# Nanobody changes against a bacterial ABC transporter

Target, a bacterial ABC transporter or one of its domains: MTNESHEYQVVLEFHGDDAENFDRVIALEMKLEVELLSGEVDGHDVGGGIVNIFIDTRDPKRCFEEAMQIINDMEPKPVEAGYRDFEDEDYIRLLPANDLTPFELK

Starting nanobody, numbered sequentially along the chain: QVQLQESGGGLVQAGGSLRVSCAASGRTDTIDAEAWFRQAPGKEREFLAAMLFLALPVYGDSVRGRFTISRDYAKNSVDLQLDGLRPEDTAVYYCAAYSEPLDDISEEDADYWGQGTQVTVSS

Modelled complex:
């Protein structure tokens, strides 16, 4: 039983309500796809003025830390972020850091 | 369960540098903080530095400016760069991990410990 592993989805949520901002978020996704070592970019979705980037990982906290470091000098920044165990339906919030409410996928 | 394994210890001359690494395996997703401690013969275990989730690293007063804690995401390790080493830095260096957010990093609150790596600094 010592080989039990959990897979997680990290979600980075961005505003994407115009073409310039959307293009910038896609550039961030591409950089993460190339540079991220603690997880693997799964793609994005778009709707309602929101772009979500999805990342698969076994360690969501380390993966989120790394992702934020990779994009630290770029714009835009995620407005919200969260993660869930693929076995659970509920997300746990990562951003904003002091917000105790659950993260909701939009 | 999390397992921690230190490496990188050895013998170095005074004024030299060494990097010690803490590799974690198992349920590392459950870890919120990692820390380095050391213990010299006949002394109590001493806090050196900690990596905190979404916060700046914390350093013990005696090593501030000489030691640097960092994470290597390729190796999934927490490293401590030891610069300006002195004979009094001779000790066993231990890695600890914490599975809950803590206000204060203490020896007593650690959930996991490595076996330690010996650092010996000659004059």

The structures and binding changes described here all come from computation, not from laboratory measurement.

Mutant 1. What happens when the nanobody's CDR1 is changed from threonine 28 to histidine and aspartate 29 to glutamate? Prediction: binding is much weaker. In the starting design, Thr28 hydrogen-bonds to target Asp59 and makes a backbone hydrogen bond with Arg62, while Asp29 lies against target Tyr8 and hydrogen-bonds to it. The mutant has no reliable placement, so neither change can be singled out. The starting sequence remains the working design.

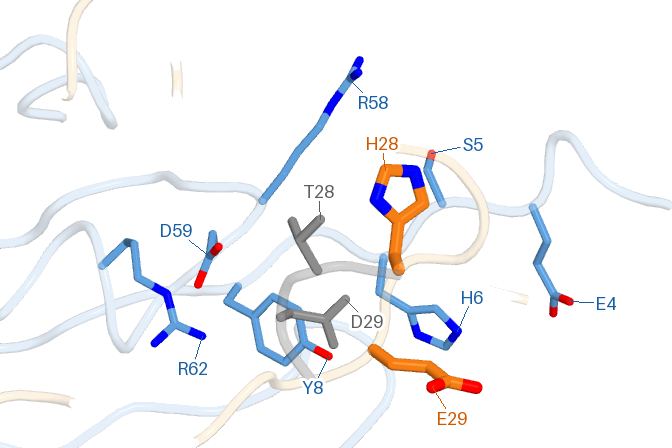
Threonine 28 to histidine and aspartate 29 to glutamate, overlaid on the earlier pose, with old side chains gray, new ones orange, and target residues including Tyr8, Asp59 and Arg62 blue. In every panel, a dashed line is a polar contact in that particular model; the text follows the consensus of the predictions, so the two can differ.

Mutant 2. How does the nanobody fare with phenylalanine 53 to asparagine and leucine 54 to isoleucine, in CDR2? Prediction: a large loss. Phe53 rests on Lys61 and Glu65 of a target helix and Leu94 of a strand, while Leu54 meets target Phe64. No dependable pose emerges for the mutant. A small polar amide may be a poor substitute for the ring, though the paired changes leave that open.

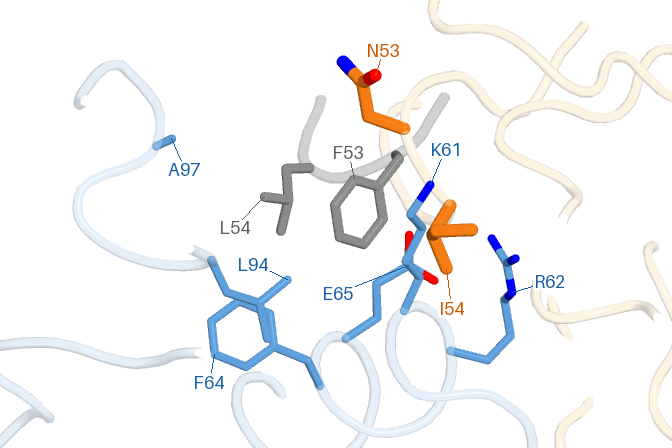
Phenylalanine 53 to asparagine and leucine 54 to isoleucine, overlaid on the earlier pose near target Lys61, Phe64, Glu65 and Leu94.

Mutant 3. What does aspartate 29 to isoleucine do in CDR1? Prediction: it is disfavored by the calculation. Ile29 leaves target Tyr8 for Pro60 and Tyr83 and makes a backbone hydrogen bond with Lys61. Nanobody Thr28 loses both its hydrogen bonds, and Phe53 comes off target Glu65. The nonpolar side chain seems to find a new seat at its neighbors' expense.

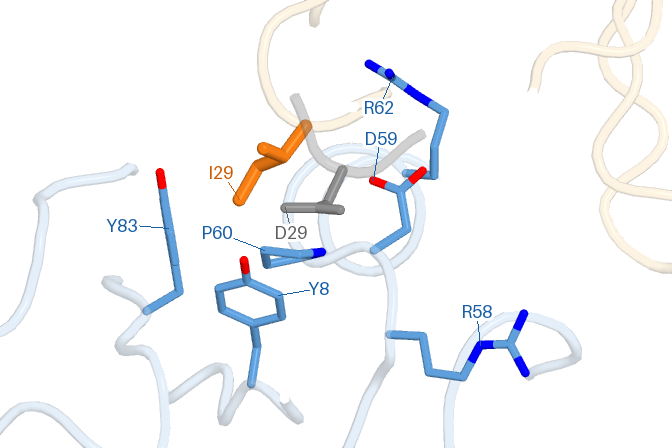
Aspartate 29 to isoleucine, with target Tyr8, Pro60 and Tyr83.

Mutant 4. What follows from isoleucine 31 to asparagine with aspartate 32 to threonine, both in CDR1? Prediction: binding is weaker. The backbone hydrogen bond at position 31 moves from target Arg62 to Lys61, and uncharged Thr32 has no lasting contact to replace Asp32's salt bridge with Lys61. Thr28's hydrogen bonds also go. New links from nanobody Asp29 to target Tyr83, and from Glu34 to target Arg62, apparently do not compensate.

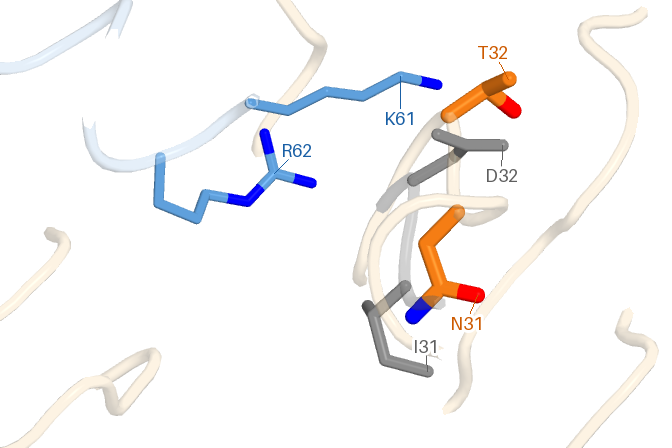
Isoleucine 31 to asparagine and aspartate 32 to threonine, with target Lys61 and Arg62.

Mutant 5. What is the effect of glutamate 34 to aspartate, in CDR1? Prediction: the mutant is inferior by the score. Both acids only graze target Arg62, so the local contacts explain little. Nanobody Thr28 does lose its backbone hydrogen bond with Arg62, which may indicate an indirect effect on the loop.

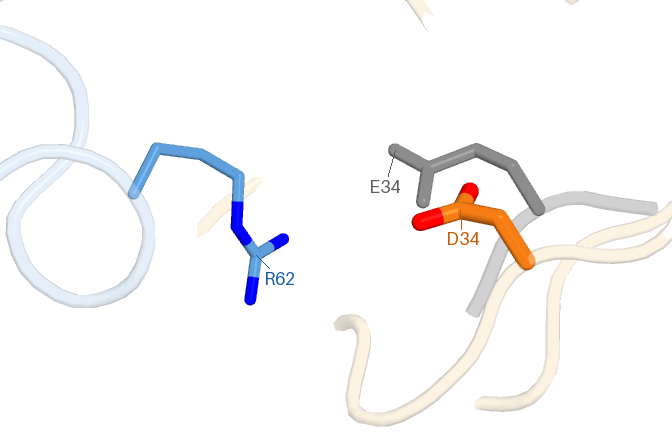
Glutamate 34 to aspartate, with target Arg62.

Mutant 6. How do aspartate 29 to glutamate in CDR1 and leucine 54 to proline in CDR2 perform together? Prediction: binding is stronger. Glu29 gives up the hydrogen bond to target Tyr8 but lies against both Tyr8 and Asp59. Pro54 keeps the contact with target Phe64, and neighboring Ala55 now meets target Glu65 and makes a backbone hydrogen bond with it, although Thr28 loses its bond to Arg62. Proline restricts the backbone and may hold CDR2 in a useful shape, but the credit cannot be divided. Both changes enter the working design.

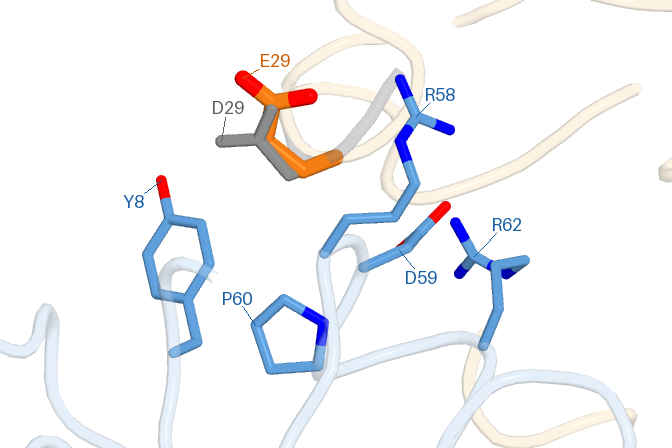
Aspartate 29 to glutamate, with target Tyr8, Arg58 and Asp59.

Mutant 7. What comes of glutamate 29 to histidine plus isoleucine 31 to asparagine, in CDR1? Prediction: the pair is strongly deleterious. His29 retains target Tyr8 and Asp59, adds Pro60 and hydrogen-bonds to Tyr8. However, Asn31 loses the backbone hydrogen bond with target Arg62, the pose shifts, and nanobody Pro54 leaves target Phe64. Extra contacts at one position can accompany a poorer fit overall.

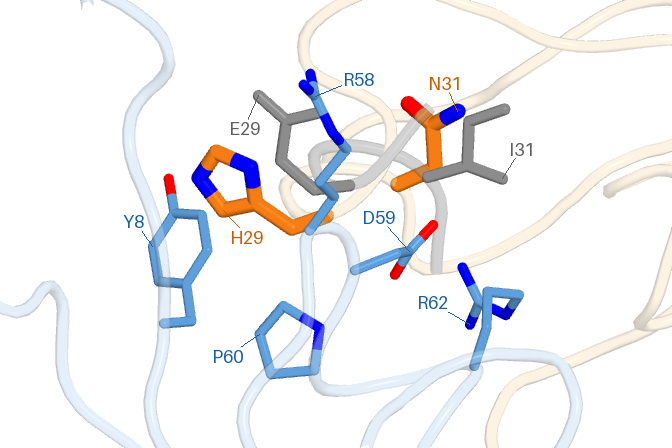
Glutamate 29 to histidine and isoleucine 31 to asparagine, with target Tyr8, Asp59, Pro60 and Arg62.

Mutant 8. How does the interface respond to proline 54 to tryptophan, in CDR2? Prediction: a large loss. Trp54 still touches target Phe64, reaches Ala97 and makes a backbone hydrogen bond with Glu65, so the contacts do not account for the result. The bulky ring may fit awkwardly, or the loop may miss proline's rigidity.

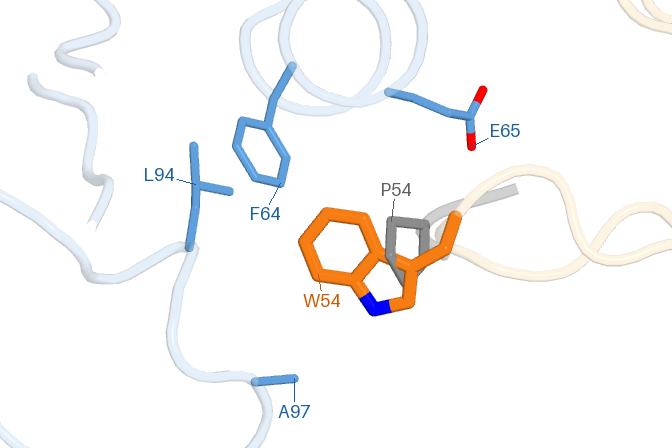
Proline 54 to tryptophan, with target Phe64, Glu65 and Ala97.

Mutant 9. What about phenylalanine 53 to valine, in CDR2? Prediction: binding is far weaker. In the working design, Phe53 spans target Lys61, Phe64, Glu65 and Leu94, whereas Val53 merely brushes the helix. Nanobody Pro54 also loses target Phe64, while Glu34 gains a salt bridge with target Arg62. Valine is nonpolar but probably too small to cover this patch.

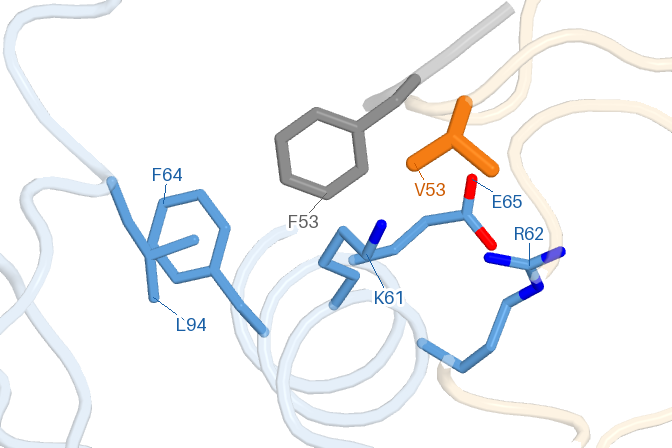
Phenylalanine 53 to valine, with target Lys61, Phe64, Glu65 and Leu94.

Mutant 10. Where do isoleucine 31 to valine in CDR1 and proline 54 to phenylalanine in CDR2 lead? Prediction: the calculation disfavors them. Val31 preserves the backbone hydrogen bond with target Arg62, and Phe54 adds target Met68 to its Phe64 contact. Nanobody Thr28 regains its bond to Arg62 and Tyr73 meets target Leu37, but Ala55 loses its hold on target Glu65. That loss may matter more than the additions, though neither change is tested alone.

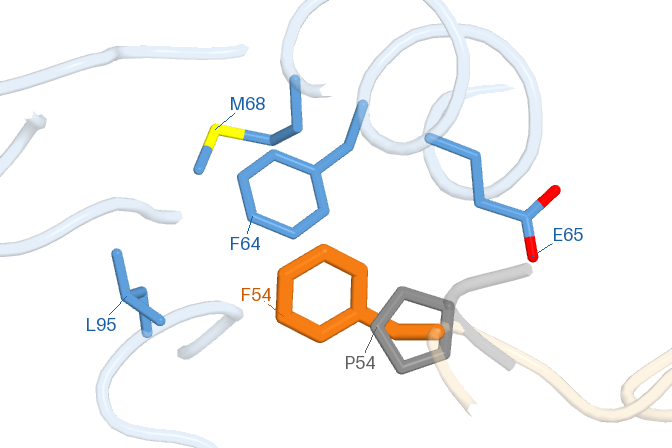
Proline 54 to phenylalanine, with target Phe64, Glu65 and Met68.

Mutant 11. What does phenylalanine 53 to isoleucine do in CDR2? Prediction: it is strongly deleterious. Ile53 sits against target Lys61 and Arg62 but loses Phe64, Glu65 and Leu94. Nanobody Glu34 pairs with target Arg62 and framework Arg71 presses against target Glu65, without making up the difference. A branched aliphatic group apparently lacks the reach of the flat ring.

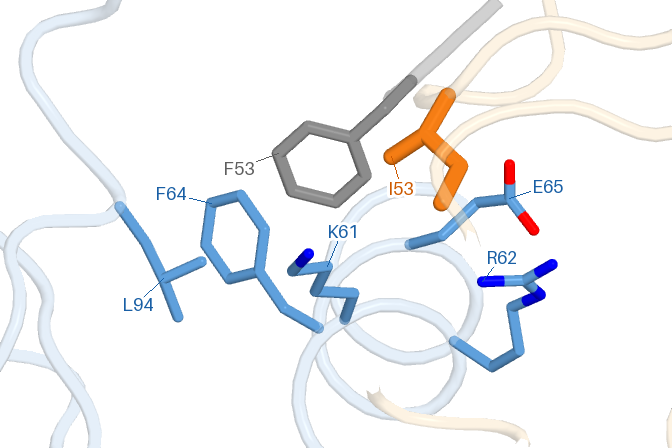
Phenylalanine 53 to isoleucine, with target Lys61, Arg62, Phe64 and Leu94.

Mutant 12. And phenylalanine 53 to tyrosine, at the same CDR2 site? Prediction: binding is weaker, though the drop is smaller than with valine or isoleucine. Tyr53 keeps target Lys61 and Glu65 but loses Phe64 and Leu94, and nanobody Pro54 also leaves Phe64. Hydrogen bonds appear from Glu29 to target Tyr8 and from framework Tyr73 to target Gln69. The ring seems to preserve part of the fit, while its hydroxyl probably suits the nonpolar end of the patch poorly.

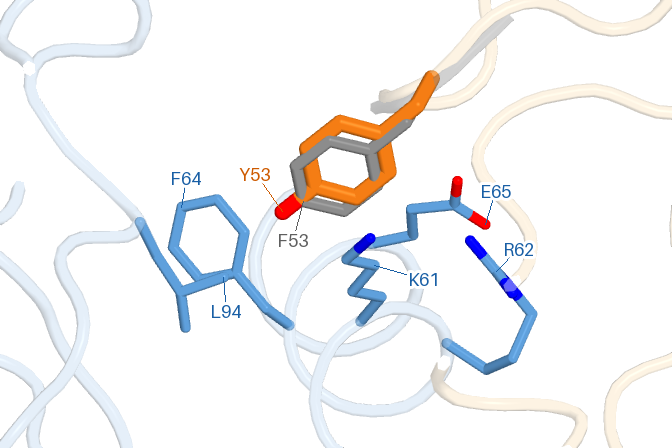
Phenylalanine 53 to tyrosine, with target Lys61, Phe64, Glu65 and Leu94.

Mutant 13. What happens with threonine 28 to histidine and aspartate 32 to arginine, in CDR1? Prediction: the mutant is far inferior by the score. The changes replace the residues that hydrogen-bond to target Asp59 and form a salt bridge with target Lys61, and no trustworthy pose results. Arg32 would bring positive charge near Lys61 and Arg62, so repulsion is plausible. His28 may contribute too, since it also appears in mutant 1.

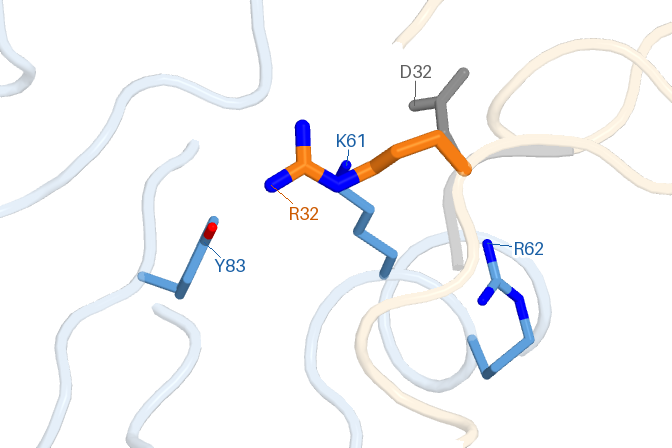
Aspartate 32 to arginine, overlaid on the earlier pose near target Lys61 and Arg62.

Mutant 14. How does the design fare with glutamate 29 to aspartate in CDR1 and phenylalanine 53 to lysine in CDR2? Prediction: a large loss. The mutant's placement is too uncertain to show what replaces Glu29's contacts with target Tyr8 and Asp59, or Phe53's broad coverage. The starting design accommodates Asp29, so suspicion falls on Lys53, which removes the ring and adds positive charge beside target Lys61.

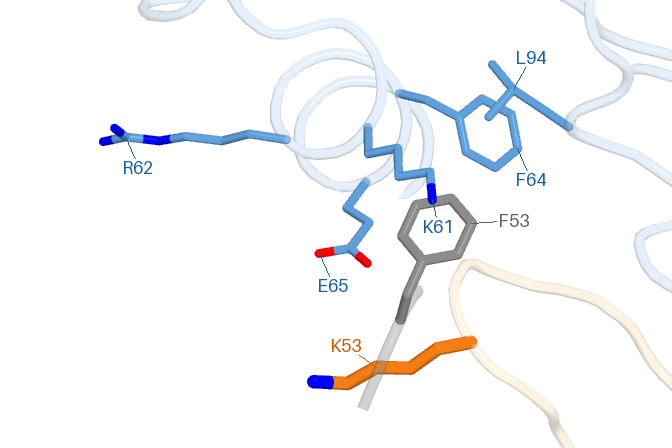
Phenylalanine 53 to lysine, with target Lys61, Phe64, Glu65 and Leu94.

Mutant 15. What results from glycine 26 to alanine in CDR1 with phenylalanine 53 to isoleucine in CDR2? Prediction: binding is much weaker. Gly26 only skims target Arg58 in the working design, and the mutant has no reliable pose. Ile53 alone already brings a large predicted loss, so little can be learned about Ala26.

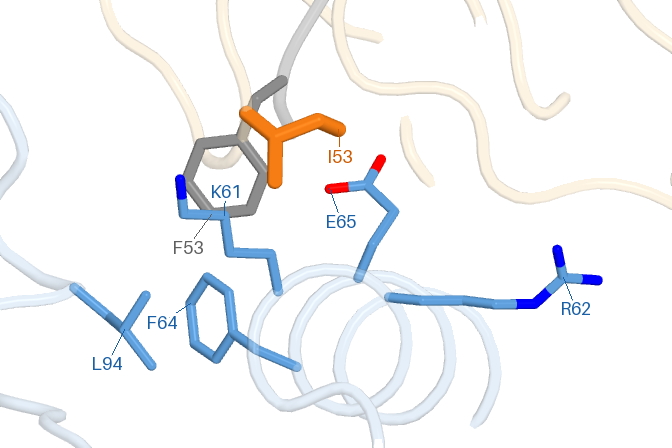
Phenylalanine 53 to isoleucine, with target Lys61, Phe64, Glu65 and Leu94.

Mutant 16. What is the effect of glutamate 29 to phenylalanine in CDR1 and proline 54 to histidine in CDR2? Prediction: the calculation strongly disfavors the pair. Aromatic rings replace the acid beside target Tyr8 and Asp59 and the compact residue on target Phe64. Either could disturb its loop, but without a dependable pose the cause remains unresolved.

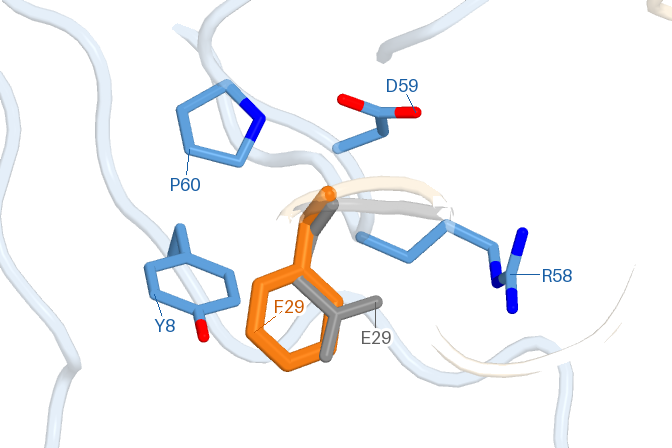
Glutamate 29 to phenylalanine, overlaid on the earlier pose near target Tyr8, Arg58 and Asp59.

Mutant 17. What does threonine 28 to phenylalanine do in CDR1? Prediction: it is beneficial. Thr28's hydrogen bond to target Asp59 gives way to a ring lying against Arg58 and Asp59 in the target's loop. Nanobody Asp32 gains a backbone hydrogen bond with target Arg62, and framework Tyr73 hydrogen-bonds to target Gln69. Charged residues also offer carbon surfaces, and covering these may be worth more here than the lost polar bond. Phe28 joins Glu29 and Pro54 in the working design.

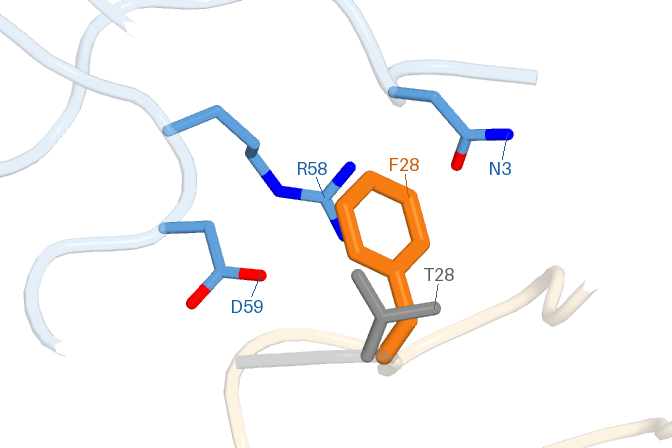
Threonine 28 to phenylalanine, with target Asn3, Arg58 and Asp59.

Mutant 18. What follows from alanine 55 to glycine, in CDR2? Prediction: binding is weaker. Ala55 rests on target Glu65 and makes a backbone hydrogen bond with it, while Gly55 hardly reaches it. Nanobody Asp32 also loses its backbone bond with target Arg62. Removing the methyl group probably costs both contact surface and loop stiffness.

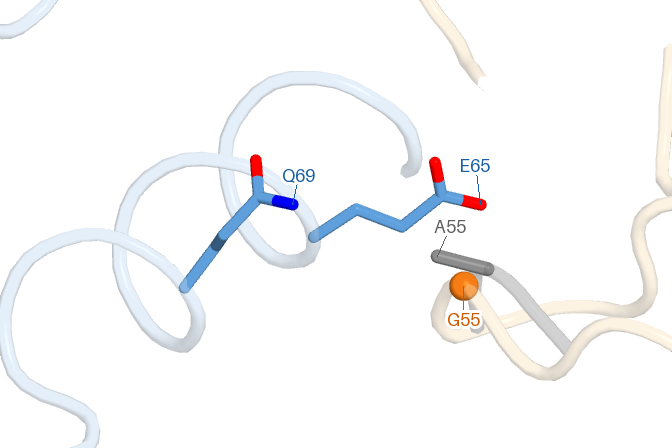
Alanine 55 to glycine, with target Glu65 and Gln69.

Mutant 19. How do phenylalanine 28 to alanine in CDR1 and phenylalanine 53 to isoleucine in CDR2 perform? Prediction: a large loss. Ala28 leaves target Arg58 and scarcely meets Asp59, while Ile53 retains only target Lys61. Nanobody Glu29 loses a salt bridge with target Arg58 and Asp32 its backbone bond with Arg62, although Glu34 pairs with Arg62. Both smaller side chains cover less of the target, but Ile53 alone could explain a loss this large.

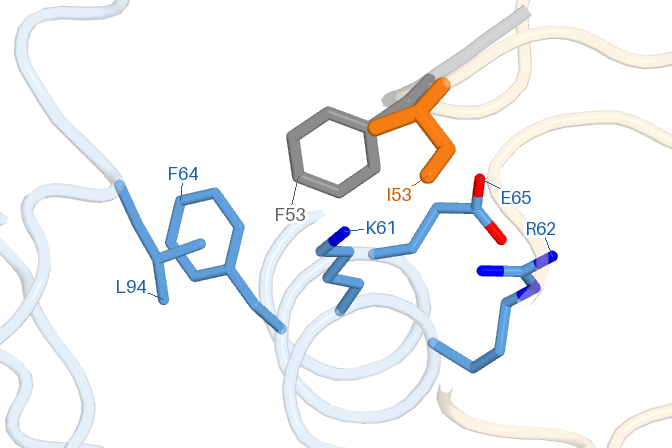
Phenylalanine 53 to isoleucine, with target Lys61, Phe64, Glu65 and Leu94.

The best design overall is mutant 17, which carries threonine 28 to phenylalanine, aspartate 29 to glutamate and leucine 54 to proline. Its interface is confidently modelled, and its predicted binding is much stronger than that of the starting design.

Final sequence: QVQLQESGGGLVQAGGSLRVSCAASGRFETIDAEAWFRQAPGKEREFLAAMLFPALPVYGDSVRGRFTISRDYAKNSVDLQLDGLRPEDTAVYYCAAYSEPLDDISEEDADYWGQGTQVTVSS

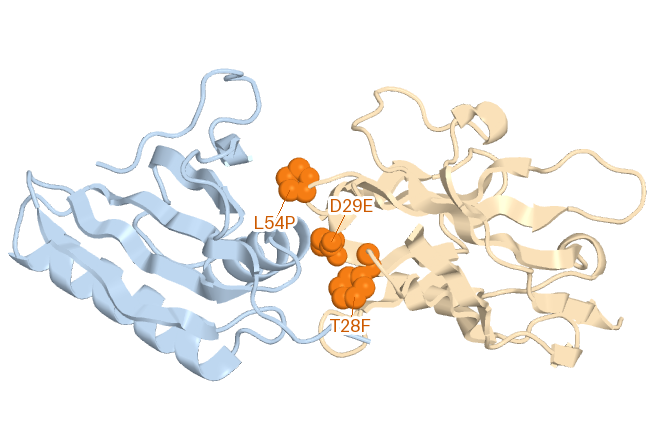
The final complex, with the target pale blue, the nanobody pale orange, and side chains that differ from the start as orange spheres.

What does this target want from a binder? In CDR2, the predictions favor phenylalanine at position 53, spanning target Lys61, Phe64, Glu65 and Leu94. Beside it they favor compact Pro54 on target Phe64 and Ala55 against target Glu65.

In CDR1, they favor Phe28 over target Arg58 and Asp59, and Glu29 lying against target Tyr8 and pairing with Arg58. Position 31 is best left nonpolar and Asp32 acidic, preserving the backbone bonds with target Arg62 and the salt bridge with Lys61, although both positions are tested only in pairs. Framework Arg71 forms a salt bridge with target Glu65, and Tyr73 lies along the helix, hydrogen-bonding to Glu65 and Gln69. Neither is varied, so their ideal side chains are unknown.

The predictions argue against valine, isoleucine or tyrosine at nanobody position 53, tryptophan at 54, glycine at 55, isoleucine at 29 and aspartate at 34. On weaker evidence from paired changes, they also discourage histidine at 28 and new positive charge facing target Lys61 and Arg62.